User: This site asks a binder to cover two kinds of surface: a helix with exposed hydrophobic side chains, and a sheet and loops rich in lysine and arginine. The target is an MqsR family toxin from a type II toxin-antitoxin system of Bacillales.

Target: MNLHQNKDVVLWKIILSVILQGRDQVRNASKDEINHFLKRFRKYMHKPHNFRFVRREFDFTMLGLTLVQAKSIVSTLKYTDYYKGPSPDHNGDGTDIWVFGKLIDGEMAYIKLKISNDGLCKCLSFKPAEKPMLLPYKK

Starting minibinder, 89 residues: SDFSIPNETLAQLAQLIAIARRLERNPAVSPAAKAQIRRIFRVYDQLMALVARRRAAGETELADEDDAEEERLFNELLANMTIFGDMLN

Model: In the starting model, the binder's first and third helices gather around the target's Trp12, Ile15, Leu16 and Ile19, while polar and charged residues meet the sheet and loops. All structures and outcomes here are computed predictions, not measurements.

User: Do V29L, D66E and A68D together improve on the starting design?

Model: Yes, they are a predicted improvement. Binder residue 29, in a loop, moves from the target's Leu3 to its Met1. In the third helix, Glu66 finds no lasting partner, like the aspartate before it, and Asp68 sits near the target's Glu130, a like charge. The binder's N-terminus also gains hydrogen bonds to the target's Lys112 and Ser87. No single mutation can take the credit, and all three carry forward.

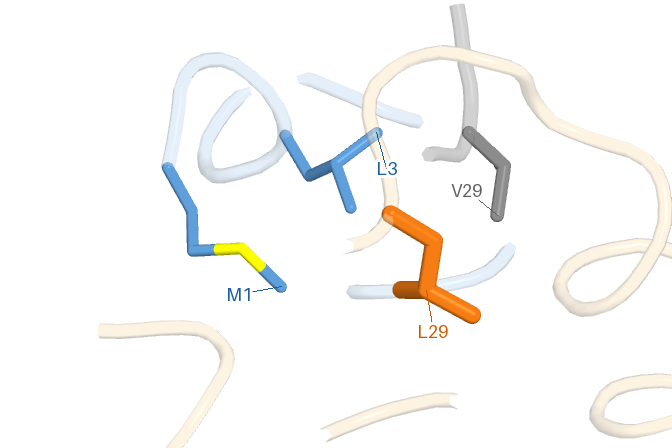
V29L beside target Met1 and Leu3, with the old side chain gray, the new one orange and target residues blue. These views use one predicted model apiece and draw its polar contacts as dashes; the text counts only contacts that most of the models share.

User: Does D2N bind more tightly than the best design so far?

Model: No, about as tightly in the prediction. Near the binder's N-terminus, Asn2 gives up aspartate's salt bridge to target Lys84 but still hydrogen-bonds to Ser87 and rests against Ile97 and Val99. The charge appears dispensable here. Asp2 stays.

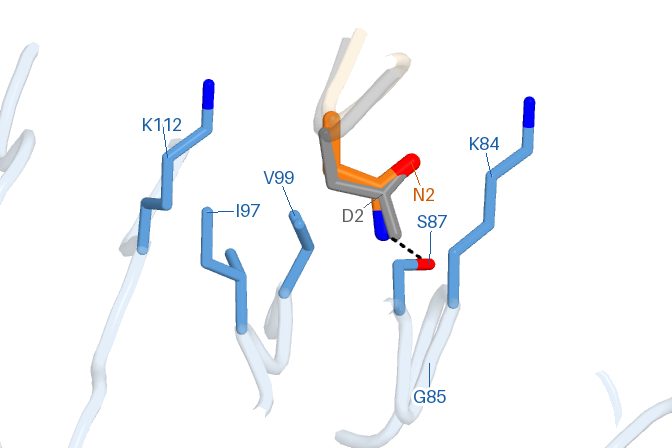
D2N among target Lys84, Ser87, Ile97 and Val99.

User: Will the target be bound less tightly after L62D?

Model: Yes, less tightly, the model predicts. The binder's loop residue Leu62 lies against target Arg55. Aspartate might seem a natural partner for arginine, but it makes no stable contact, and binder Asp2 loses its hold on target Ser87 and Ile97. The short, charged side chain may be a poor substitute for leucine's hydrocarbon surface. Leu62 stays.

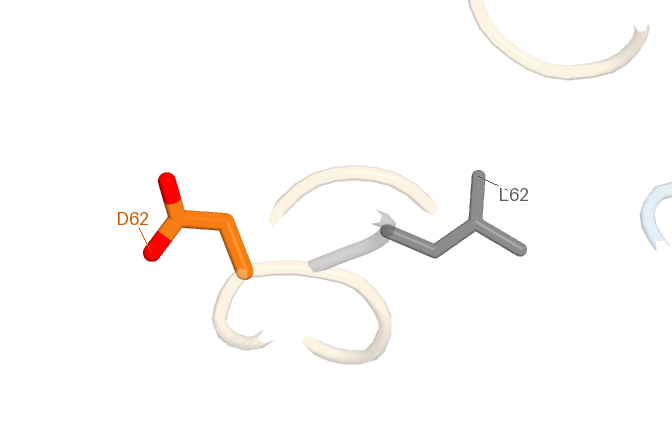
L62D, with the old binder laid onto the new pose and no target residue near enough to draw.

User: Should T82M count as a gain in binding?

Model: No, its computed effect is neutral. Thr82, in the binder's third helix, only grazes target Leu16 and Leu20. The longer methionine settles against Leu20, but the backbone hydrogen bond from binder Met81 to target Trp12 disappears, perhaps offsetting it. Thr82 is retained.

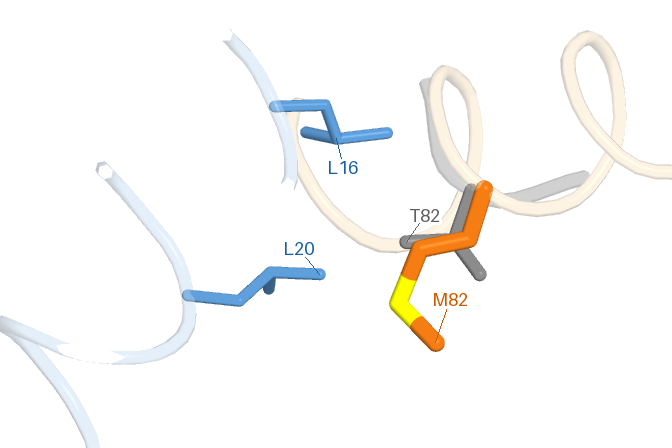
T82M beside target Leu16 and Leu20.

User: What affinity change is expected for F84N?

Model: A predicted increase. Late in the binder's third helix, asparagine touches target Trp12 just as phenylalanine does, so an aromatic ring seems unnecessary. Elsewhere, binder Asn26 gains a hydrogen bond to target Gln5, while binder Leu23 leaves target Asp8 and Val9. A small repositioning may help, though the contacts do not establish the cause. F84N joins the best design so far.

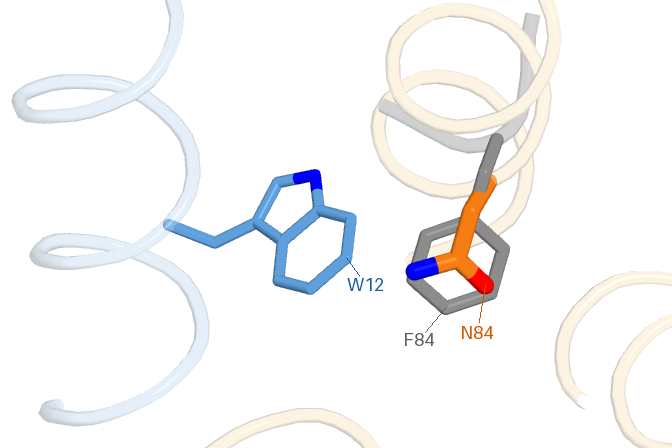
F84N next to target Trp12.

User: Is D64N better, worse or a tie?

Model: Worse, as modelled. Asp64, in the binder's third helix, forms salt bridges with target Lys112 and Lys127 and a hydrogen bond with Ser125. Asparagine loses these and hydrogen-bonds to target Asp59 instead. Since the two side chains are so close in shape, the missing negative charge is the likely cause. Asp64 stays.

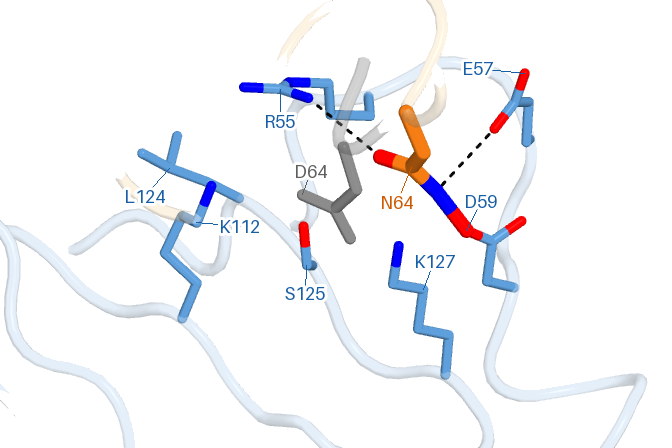
D64N near target Asp59, Lys112, Ser125 and Lys127.

User: Is N89I an improvement over the best design so far?

Model: No, it is predicted to be on par. At the binder's C-terminus, isoleucine leans on target Lys13, which asparagine only brushes in this model. Meanwhile binder Asn26 loses target Gln5. Extra hydrophobic contact at a chain end seems to buy little, and Asn89 remains.

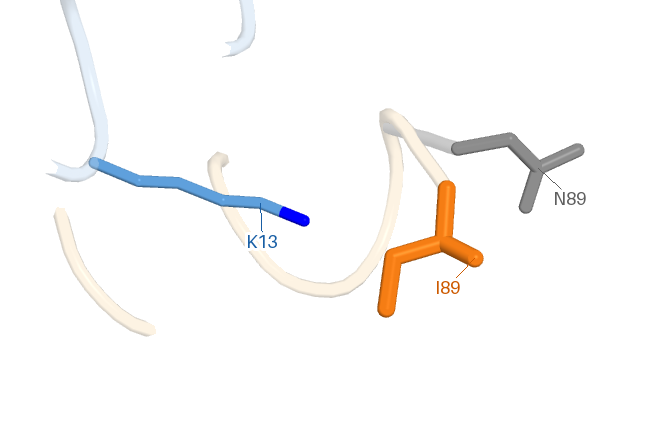
N89I beside target Lys13.

User: Does L78F bind the target more tightly?

Model: No, the modelled binding is much the same. Leu78, in the binder's third helix, sits against target Ile19, Leu20 and Arg23. Phenylalanine also reaches target Leu16, but binder Leu16 loses that same partner and binder Phe74 loses target Ile19. The ring seems to take over its neighbours' contacts with no net benefit. Leu78 stays.

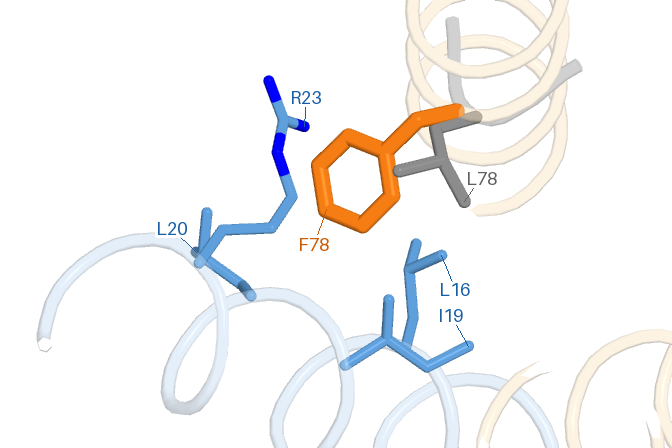
L78F against target Leu16, Ile19, Leu20 and Arg23.

User: Will T82V weaken binding?

Model: No, the predicted strength is about equal. Valine swaps threonine's hydroxyl for a methyl and remains at the fringe of target Leu16 and Leu20. With methionine also neutral, this binder position looks tolerant. Thr82 is kept.

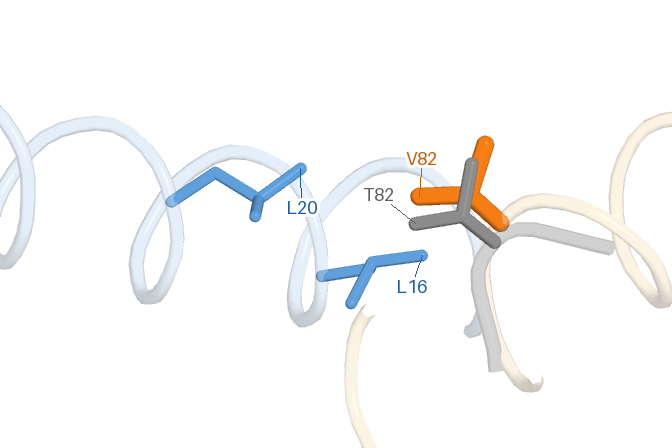
T82V near target Leu16 and Leu20.

User: Is E70K a gain-of-binding mutation?

Model: No, it is predicted to lose binding. Either side chain hydrogen-bonds from the binder's third helix to target Asn91, but with lysine present, binder Arg55 no longer contacts Asn91. A new positive charge may unsettle that arginine and suit the basic target surface poorly. Glu70 stays.

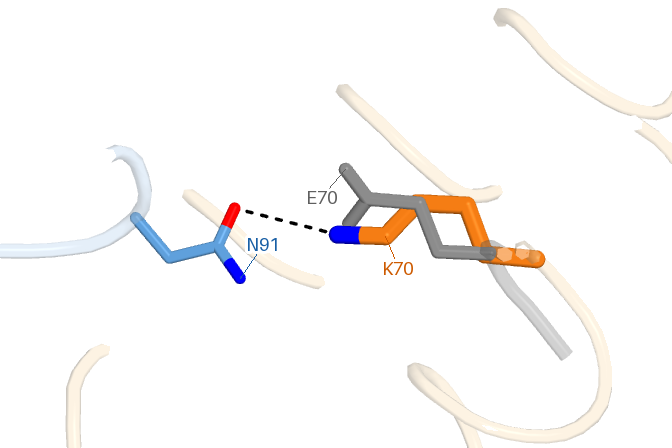
E70K beside target Asn91.

User: What should D64E do to affinity?

Model: Nothing to speak of, by prediction. Glutamate keeps the binder's hydrogen bond to target Ser125 and lies against Tyr110 and Lys127, although aspartate's salt bridges are gone. Those exact pairings therefore seem replaceable, provided an acidic group stays in this basic patch and reaches Ser125. Asp64 remains.

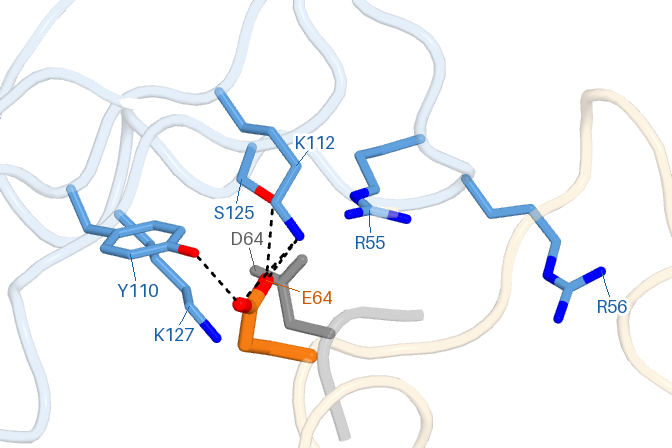
D64E among target Tyr110, Lys112, Ser125 and Lys127.

User: How do I19V, R55E and D64N fare together: better, worse or a tie?

Model: Far worse in the prediction. The model cannot place this binder with any confidence, so its new contacts are unknown. The mutations shorten binder Ile19, which fits against target Asp8, Leu11 and Trp12; reverse the charge of binder Arg55, which bonds to the target's His90 backbone and Asn91; and neutralize binder Asp64. D64N is unfavorable alone, but the larger loss cannot be divided among the three. None is kept.

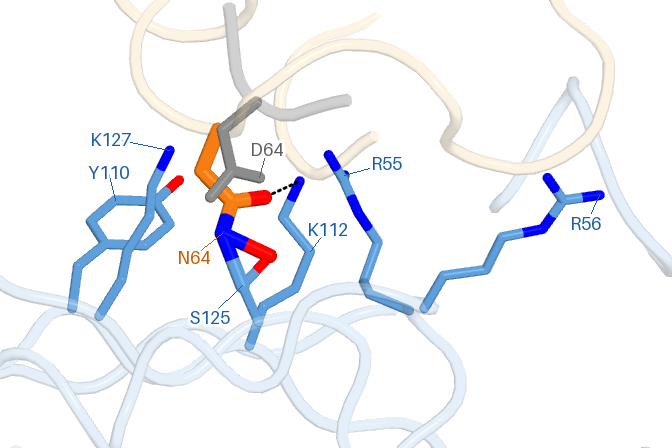
D64N, one of this design's mutations, with target Arg55, Lys112, Ser125 and Lys127.

User: Does L62K improve on the best design so far?

Model: No, it comes out level in the model. Binder Leu62 has no persistent target contact in the current best design, while lysine lies along target Arg55 and hydrogen-bonds to the backbone of Asn91. Leucine and lysine both offer a stretch of hydrocarbon, which may be why they do better than aspartate. Leu62 stays.

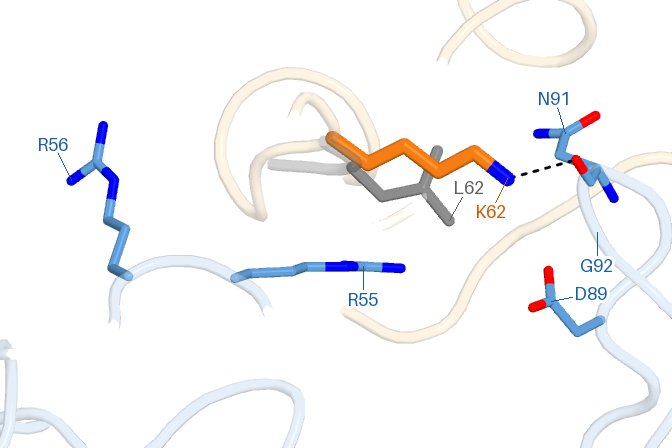
L62K near target Arg55 and Asn91.

User: With I19Y, R22K and R55E, is the target bound more tightly?

Model: No, less tightly, according to the model. In the binder's first helix, Tyr19 keeps isoleucine's partners and adds target Ile15, and Lys22 preserves the salt bridge to target Asp8. In the second helix, Glu55 loses target His90 and Asn91, and the binder's N-terminal contacts rearrange. That makes R55E a suspect, but no design tests it alone. All three are dropped.

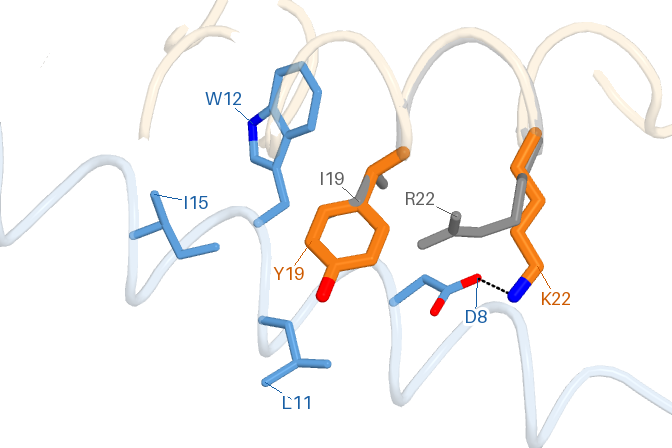
I19Y and R22K by target Asp8, Leu11, Trp12 and Ile15, with the old binder laid onto the new pose.

User: Do S1N, L16Y and I40V together loosen binding?

Model: Yes, weaker binding is predicted. Binder Asn1 keeps the backbone hydrogen bonds to target Tyr110 and Lys112. Binder Tyr16 retains leucine's packing and adds hydrogen bonding to target Trp12, whereas the shorter Val40, in the second helix, no longer reaches that tryptophan. Binder Gln12 and Asn26 also lose target Ile15 and Gln5, respectively. The fit around the target helix may suffer, but no one mutation can be blamed, and none carries forward.

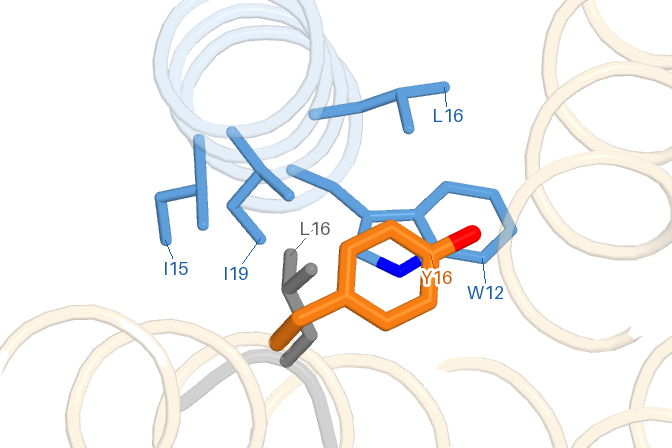
L16Y against target Trp12, Ile15, Leu16 and Ile19.

User: Does D64T gain binding?

Model: No, the predicted loss is large. Threonine holds none of the binder aspartate's links to target Lys112, Ser125 and Lys127, and the binder's N-terminus loses hydrogen bonds to Lys112 and Ser87. It is uncharged like asparagine, and its branching near the backbone is also less suited to a helix, which may explain the steeper fall. Asp64 stays.

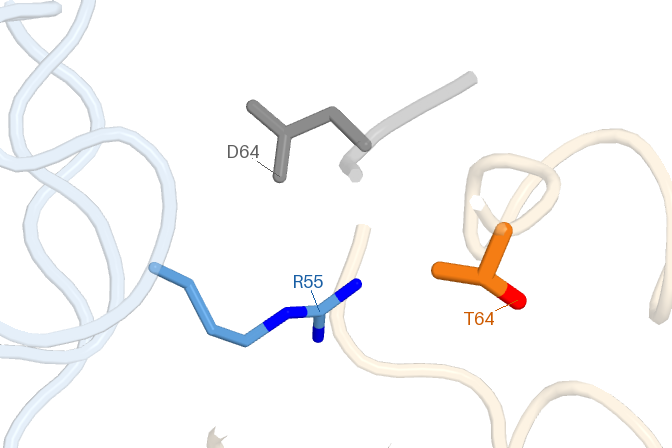
D64T with target Arg55, the old binder laid onto the new pose.

User: What affinity change is expected from F74Q?

Model: An increase is predicted. Phe74, in the binder's third helix, rests on target Ile19 and Arg23. Glutamine gives up that packing and hydrogen-bonds to Arg23, plausibly a better match where the hydrophobic patch meets a charged residue. The binder's N-terminus shifts too: Ser1 and Asp2 lose hydrogen bonds, while Phe3 settles onto target Lys84, Ile97 and Val99. The gain may therefore not be purely local. F74Q is kept.

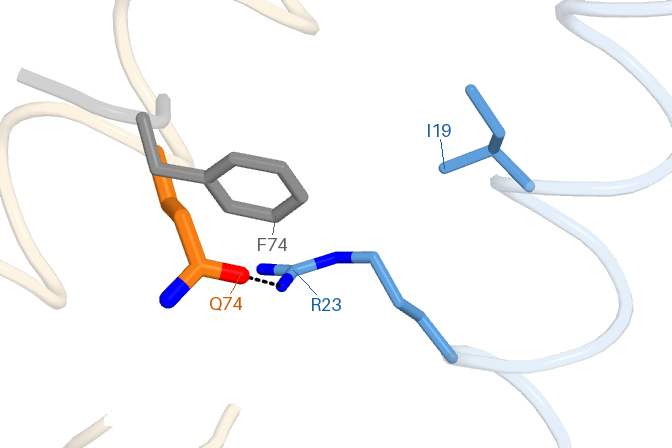
F74Q beside target Ile19 and Arg23.

User: Which design is best overall?

Model: The one carrying V29L, D66E, A68D, F74Q and F84N. It is predicted to bind far better than the start, with a confidently modelled interface.

Final sequence: SDFSIPNETLAQLAQLIAIARRLERNPALSPAAKAQIRRIFRVYDQLMALVARRRAAGETELADEEDDEEERLQNELLANMTINGDMLN

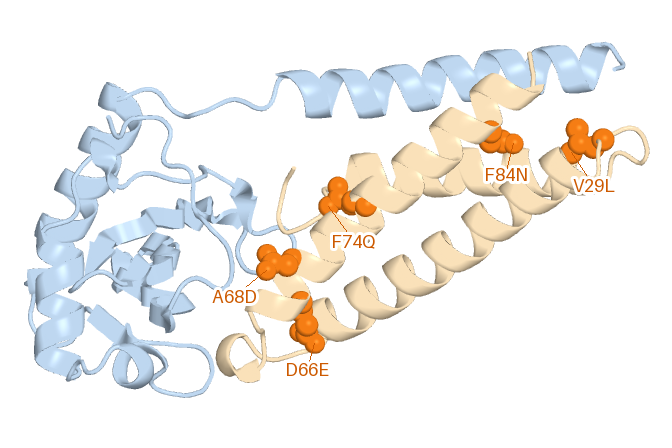
The whole final complex, with the target pale blue, the binder pale orange and side chains that differ from the start as orange spheres.

User: So what does this target want from a binder?

Model: The predictions favor a hydrophobic centre with polar edges. Binder Leu16, Ile19, Ile40, Leu78 and Met81 cover the target helix from Leu11 to Leu20, especially Trp12, and more bulk at binder 78 or 82 adds nothing. Around them, binder Arg22 pairs with target Asp8, and the polar Gln74 and Asn84 are preferred to phenylalanine.

On the basic face, the clearest preference is for aspartate or glutamate at binder 64, near target Lys112, Ser125 and Lys127. Binder Arg55 and Glu70 hold target Asn91, and binder Phe3 covers target Ile97 and Val99. Binder positions 2, 82 and 89 tolerate the substitutions tried.

The predictions argue against asparagine or threonine at binder 64, aspartate at 62 and lysine at 70. Reversing the charge at binder 55 and changing the residues around target Trp12 at binder 16, 19 and 40 also look risky, though that evidence comes only from combined mutations.